Q: The target is ribose 5-phosphate isomerase A from Fusarium.

Target sequence: MPCFVYINGFPGIGKLTIANELQQLLPSSKVYHNHLFIDPIDALVERSSPSYHAMRTGLRRYVVNEIATSEYTKDITWIFTDAREASAAGEMGAKDYEAAAAKRGVSFISIVLECEIGENMRRAIDLRRAANIGAKLTDETRRY

Starting minibinder sequence: MKKIKFKDDDFEELFERVDGGTGYFEFEFVDDDGDPIIMRIQIRGFSDEAEAIIEALKRVKKKI

Structure prediction before any mutation:
């Protein structure tokens, strides 16, 4: 059955590589990466323009609503990428995609990629795994 | 397949925060600079779609 997949992480962390590999393995799936929203607006206005973010948000919401409601986009597993931090602004952007999945009536699967640096972070991963046998991390932290 | 990363205890501890319960799945990739990338999956409820995504991601991990 189709679902929505949302891959979030900083630029250059490998989101599109993972999205493309995932698409190769999933039947009836398509990648719709965040640069498909950025590049048309970059061609229209400077990023310092007061209207830049409003235009990006408007385009994203128009396309995502079509993906959520149109007969032509039905029965497709959509794989989205985004470069959003775990912050209030990033959470609001992610909510648009989650609401679209709910509107289509499909599962929403969120994937967060984090870049770890050095041995201290590897140790934190191991400790988090061990602690997580009986406990869970919330996704309210800004580092996810 | 879900039980590799969705232990009942983990799943029940997340139910209070999301409707239908949430589990997570975590594994590590290494980028070109040798830095680890943690992939965390948040899934609402158990479903065939969630299992299919987890299996596909395991194959992506092996390839990368």
């Amino acid at each position: 059955m189709p679902c929505f997949v949302y891959i979030n992480g900083f630029p250059g962390i490998g989101k599109l590589t993972i999205a493309n590999e995932l698409q190769q393995l999933l039947p009836s799936s398509k990648v719709y990466h965040n640069h498909l929203f950025i590049d048309p607006i970059d061609a229209l206005v400077e990023r310092s323009s007061p209207s830049y973010h409003a235009m990006r948000t408007g385009l994203r919401r128009y396309v995502v609503n079509e993906i959520a409601t149109s007969e032509y986009t039905k029965d497709i597993t959509w794989i989205f990428t985004d470069a959003r931090e775990a912050s209030a602004a990033g959470e609001m952007g992610a909510k648009d995609y989650e609401a679209a999945a709910a509107k289509r009536g499909v599962s929403f699967i969120s994937i967060v990629l984090e870049c770890e640096i050095g041995e201290n972070m590897r140790r934190a991963i191991d400790l988090r795994r061990a602690a997580n046998i009986g406990a869970k991390l919330t996704d309210e932290t800004r580092r996810y | 397949m879900k039980k590799i990363k969705f232990k009942d205890d983990d799943f029940e501890e997340l139910f209070e925060r999301v409707d239908g319960g949430t589990g997570y799945f975590e594994f590590e990739f290494v980028d070109d600079d040798g830095d680890p990338i943690i992939m965390r999956i948040q899934i609402r409820g158990f479903s065939d779609e969630a299992e299919a995504i987890i299996e596909a991601l395991k194959r992506v991990k092996k390839k990368i």

A: The structures and binding effects discussed here may be plausible, but all are computed rather than measured.

Q: What does the binder substitution E28→Y do?

A: Predicted binding is essentially unchanged. E28, on the binder's second strand, only grazes target R122, and the tyrosine finds no lasting partner for its ring. The binder shifts, and its I41 loses contact with target I111. The starting design remains the current lead.

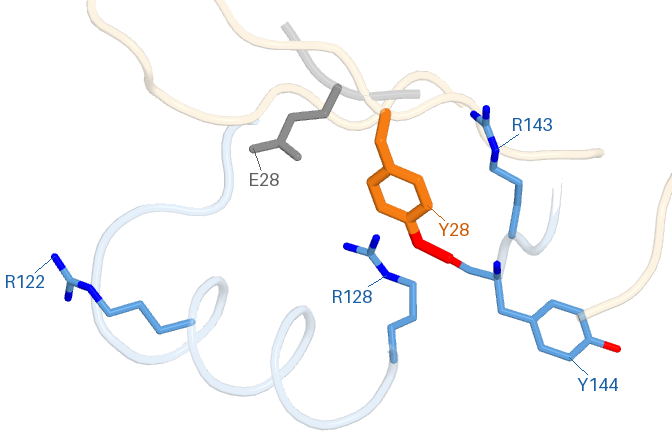
E28→Y is shown with target R122, R128, R143 and Y144, with the old side chain gray, the new one orange and target residues blue. These views use one predicted model apiece and draw its polar contacts as dashes; the text goes by what most predictions agree on, which may be fewer bonds.

Q: What about D10→W/F11→Q/I38→N/I41→E?

A: Predicted affinity decreases sharply. Binder loop residues D10 and F11 have no stable target contacts, but on the third strand, I38 rests against target E116 and I41 against target I111. The mutant cannot be placed reliably, so its contacts are unknown. A charged glutamate facing a hydrophobic isoleucine is a plausible cost, though the four substitutions cannot be separated.

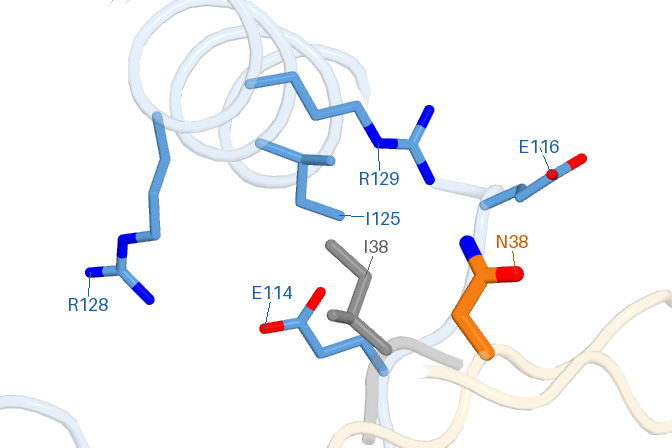
The site of I38→N is shown with target E114, E116, I125, R128 and R129.

Q: How does Y24→Q/I38→R/Q42→K/L57→V fare?

A: Predicted binding is reduced. In the current lead, Y24 has no steady partner, I38 meets target E116, Q42 brushes target S110, and L57, on the helix, lies against target L22. The shorter valine might fill that hydrophobic contact less well, but the mutant's placement is uncertain and any of the substitutions could contribute.

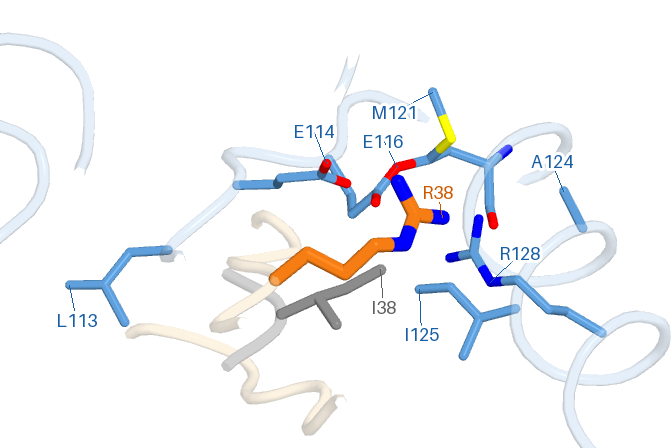
I38→R is overlaid on the current lead's pose, near target E114, E116 and R128.

Q: And I41→V alone?

A: Predicted affinity stays about the same. Valine is one carbon smaller but still branched and hydrophobic, and it keeps the contact with target I111. The substitution is not carried forward.

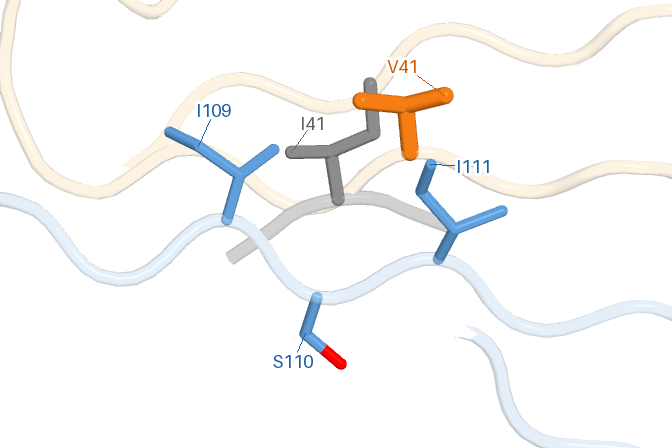
I41→V appears beside target I109, S110 and I111.

Q: What happens with R17→S?

A: There is no appreciable change in predicted binding. The binder's position shifts, but neither arginine nor serine at this first-strand site holds a target contact. The starting design is still the current lead.

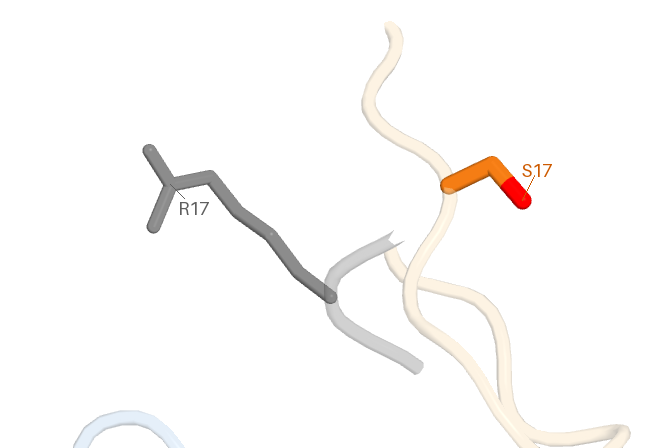
R17→S is shown with the old binder laid onto the new pose and no target residue close enough to draw.

Q: What comes of P36→K/R40→Y/Q42→R/V60→I?

A: Predicted affinity increases, and this mutant becomes the current lead. Binder P36 only skims target I117, whereas K36 lies against target E116, forming a salt bridge and a backbone hydrogen bond with it. Binder R40 sits near another positive charge, target R128. Y40 removes that pairing, leans on target E114 and bonds backbone to backbone with target V112. Binder R42 replaces a glancing touch on target S110 with a backbone hydrogen bond and adds a salt bridge to target E98. On the helix, V60 contacts only target E21, while the larger I60 also reaches target L22 and L25.

The binder repositions, and its E49 loses contact with target C3. However, its R44 gains a backbone bond to target F108, and its G45 and S47 hydrogen-bond to target S107. The pattern suggests that the third strand now pairs with a target strand, extending the sheet, though no single substitution can take the credit.

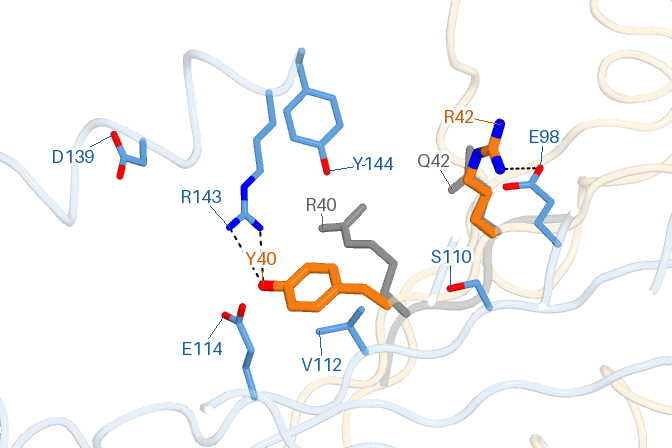
R40→Y and Q42→R are shown with target residues including E98, S110, V112 and E114.

Q: On that background, what does K5→A/R42→Q/A56→F/I60→E do?

A: It reduces predicted binding and leaves no dependable bound structure. Binder K5 has no regular partner, but glutamine at 42 cannot keep the salt bridge to target E98. On the helix, phenylalanine adds bulk where A56 meets target L25, and glutamate at 60 would face target E21, L22 and L25. Charge repulsion and poorer hydrophobic packing are possible reasons.

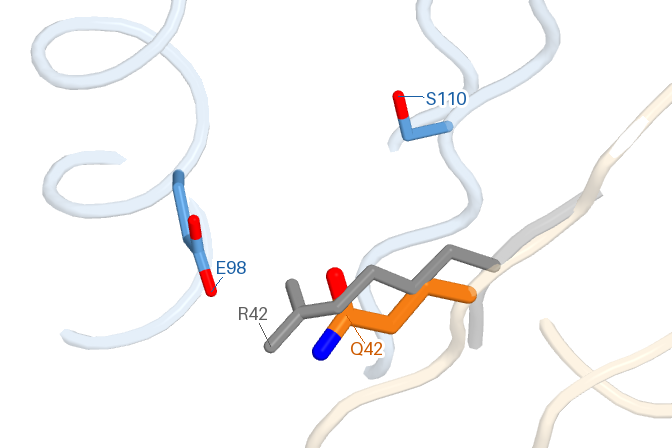
R42→Q is overlaid on the current lead's pose beside target E98 and S110.

Q: What is the result of F29→Y/R44→L/A50→G/I53→T?

A: Predicted binding is greatly reduced. In the current lead, F29 contacts target I18, R44 has a salt bridge to target E98 besides its backbone bond, and A50 lightly touches target C3, S107 and I109. Binder I53 nestles among target C3, V5, L26 and I109. A small, polar threonine probably suits that hydrophobic cluster poorly, leucine cannot form the salt bridge, and glycine may loosen the helix. With no trustworthy placement of the mutant, these remain inferences.

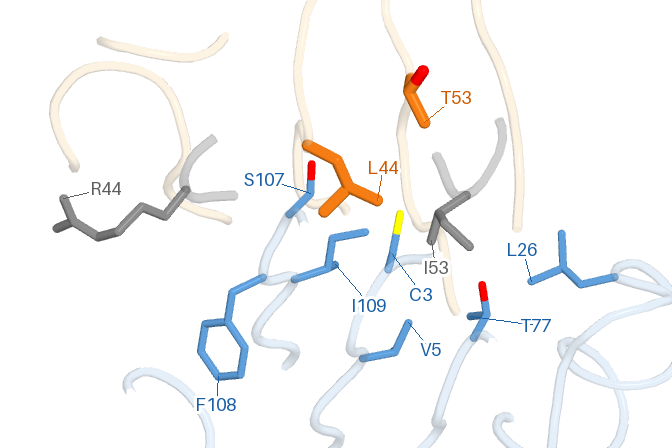
I53→T and R44→L are overlaid on the current lead's pose, with target residues including C3, V5, L26, F108 and I109.

Q: How about D35→E/A56→L/I60→T/K63→I?

A: Predicted affinity decreases. Leucine at 56 extends alanine's contact with target L25 to target L26, but the other positions lose contacts. Binder residue 35 leaves target C115, T60 loses target L22 and only grazes E21 and L25, and I63 gives up lysine's packing and salt bridge with target E21. The binder also moves, breaking its K36 salt bridge to target E116. Together these losses seem to outweigh the added contact.

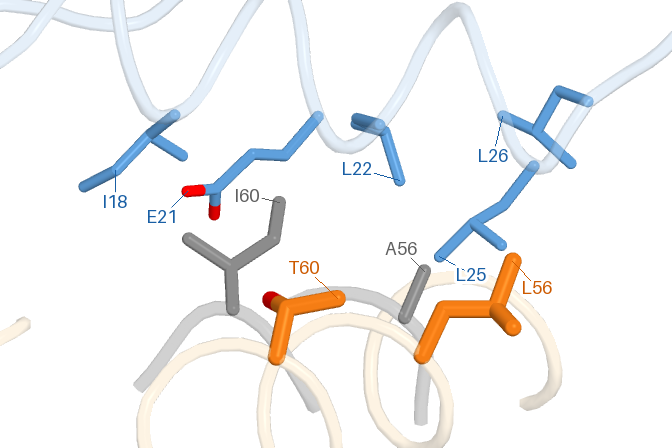
I60→T and A56→L are shown with target I18, E21, L22, L25 and L26.

Q: What does K61→V do?

A: Predicted binding is greatly improved, and V61 joins K36, Y40, R42 and I60 in the current lead. Neither lysine nor valine at this helix position makes a sustained target contact, so the contacts do not explain the gain. An indirect effect on how the binder's helix sits is conceivable.

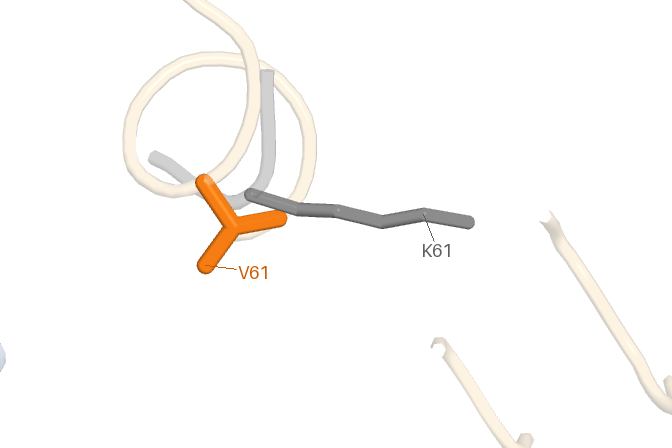
K61→V is shown with no target residue near enough to draw.

Q: And R59→Y?

A: This mutant has reduced predicted binding. R59, on the binder's helix, just brushes target L25, while tyrosine settles against it. That added contact does not account for the decline, and it shows that more packing need not raise predicted affinity.

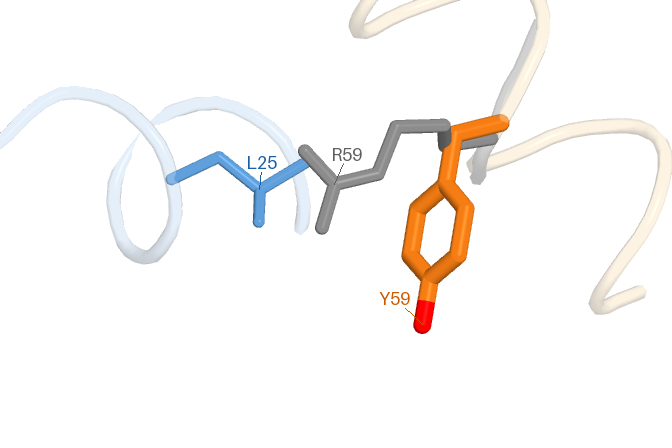
R59→Y appears next to target L25.

Q: What does I41→V do in the current lead?

A: Here predicted affinity decreases, so I41 stays. Both side chains contact target I111, just as in the starting design, where the same substitution is neutral. The contacts leave the difference unexplained, though the repositioned strand may be more sensitive to a small loss of volume.

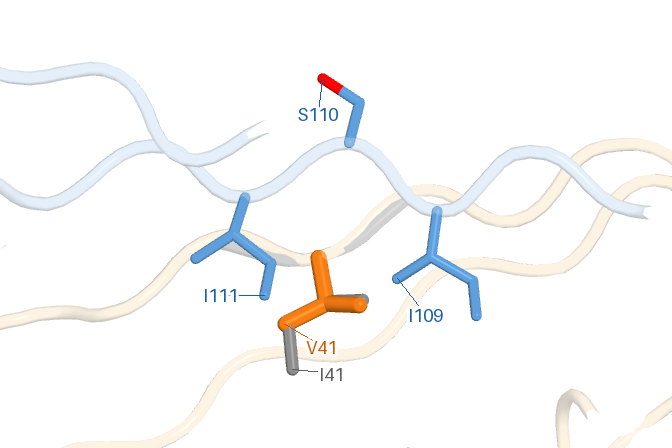
I41→V is shown with target I109, S110 and I111.

Q: How does I37→R turn out?

A: A large decrease in predicted affinity follows. I37, on the binder's third strand, fits against target I13, L113 and C115. Arginine still touches I13 and hydrogen-bonds to its backbone, but loses the other two. The binder shifts, and its I53 parts from target L22. This patch appears to favor a compact hydrophobic side chain over a long, charged one, even with a new hydrogen bond.

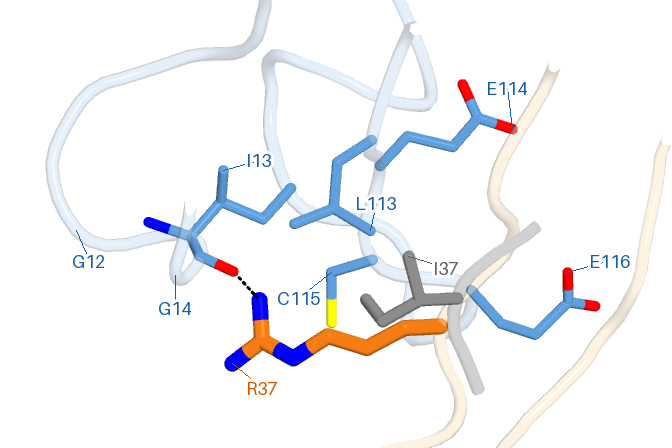
I37→R is shown among target residues including I13, L113 and C115.

Q: What about F6→Y/R42→N/A50→L/L57→M?

A: Predicted binding is much reduced, and no clear bound arrangement emerges. In the current lead, F6 has no stable target contact, and R42 keeps its backbone bond to target S110, though no longer the salt bridge to E98. Binder A50 sits against target I109, and L57 against target L22 and I111. Leucine may crowd position 50 and flexible methionine may fit less well at 57, but neither is tested alone.

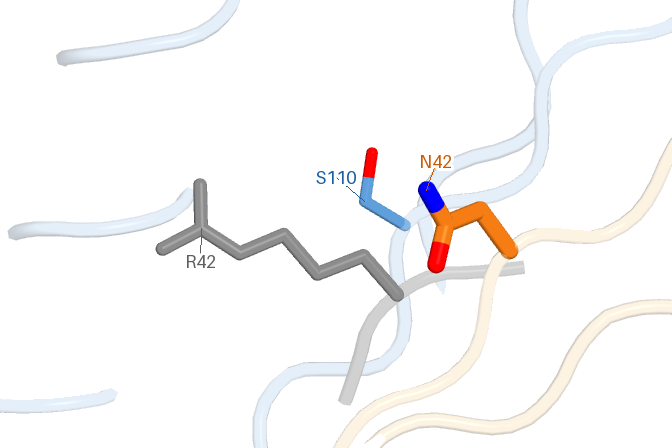
R42→N is overlaid on the current lead's pose beside target S110.

Q: What happens with Y40→F?

A: Predicted affinity holds about level, and Y40 is retained. Phenylalanine keeps the backbone bond to target V112 and the contact with target E114, and also meets target R128. The tyrosine hydroxyl therefore seems dispensable.

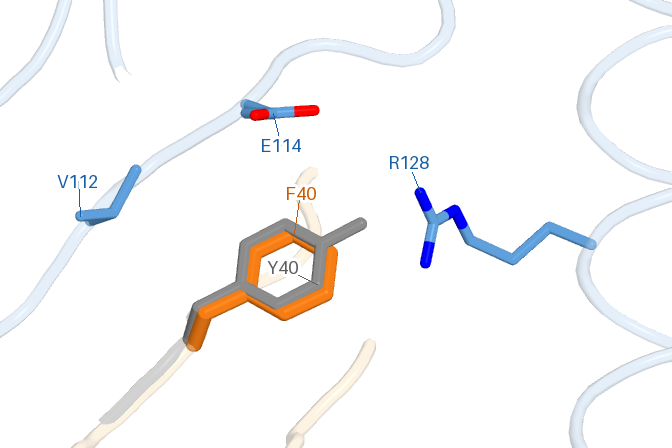
Y40→F is shown with target V112, E114 and R128, the old binder laid onto the new pose.

Q: And K3→R/I38→L/I41→F/E49→R?

A: Predicted affinity decreases steeply. In the current lead, K3 skims target T17, I38 shares a backbone bond with target E114, I41 contacts target I111, and E49 lies against target M1 and hydrogen-bonds to its backbone. Phenylalanine could be too bulky at 41, and reversing the charge at 49 could disrupt that hydrogen bond. The mutant has no reliable placement, so the cause stays open.

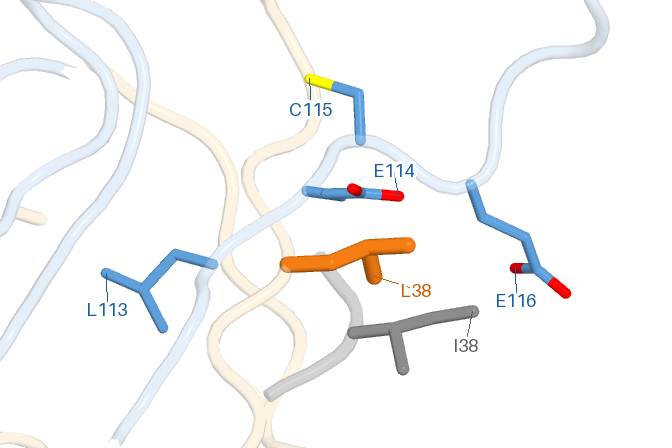
I38→L is overlaid on the current lead's pose with target L113, E114, C115 and E116.

Q: Which design is best overall?

A: The one carrying P36→K/R40→Y/Q42→R/V60→I/K61→V. Its predicted binding is greatly improved over the start, and its interface is modelled with confidence.

Final sequence: MKKIKFKDDDFEELFERVDGGTGYFEFEFVDDDGDKIIMYIRIRGFSDEAEAIIEALKRIVKKI

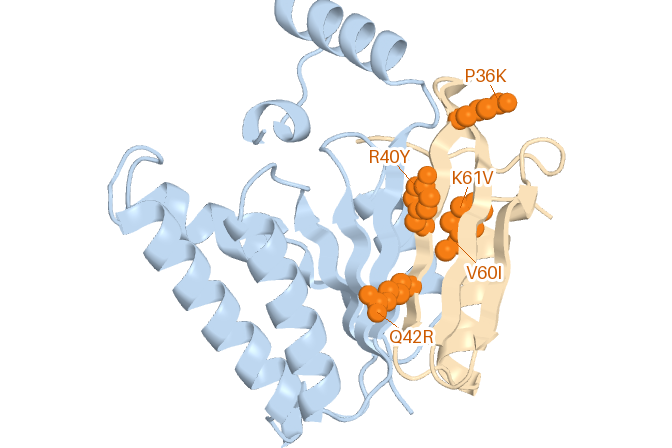
The whole final complex shows the target in pale blue and the binder in pale orange, with side chains that differ from the start as orange spheres.

Q: What does this target want from a binder?

A: The predictions favor a paired strand beside a helix with a hydrophobic face. Binder residues 36, 38, 40, 42 and 44 form backbone bonds with target E116, E114, V112, S110 and F108, respectively. Between them, hydrophobic I37, M39, I41 and I43 cover target I13, I18, I109, I111, L113 and C115. Isoleucine is preferred to arginine at 37 and, in the final design, to valine at 41. Tyrosine or phenylalanine serves at 40, near positively charged target R128.

On the helix, the favored design has small A50 and A56 and larger aliphatic I53, L57 and I60, facing a surface that includes target L22, L25, L26 and I109. Valine is strongly favored over lysine at binder position 61, for reasons the contacts do not reveal.

The predictions argue against arginine at binder position 37 and tyrosine at 59. Polar or charged residues at 41, 53 and 60, and extra bulk at 41, 50 and 56, also look risky, though that evidence comes only from mutants with several substitutions.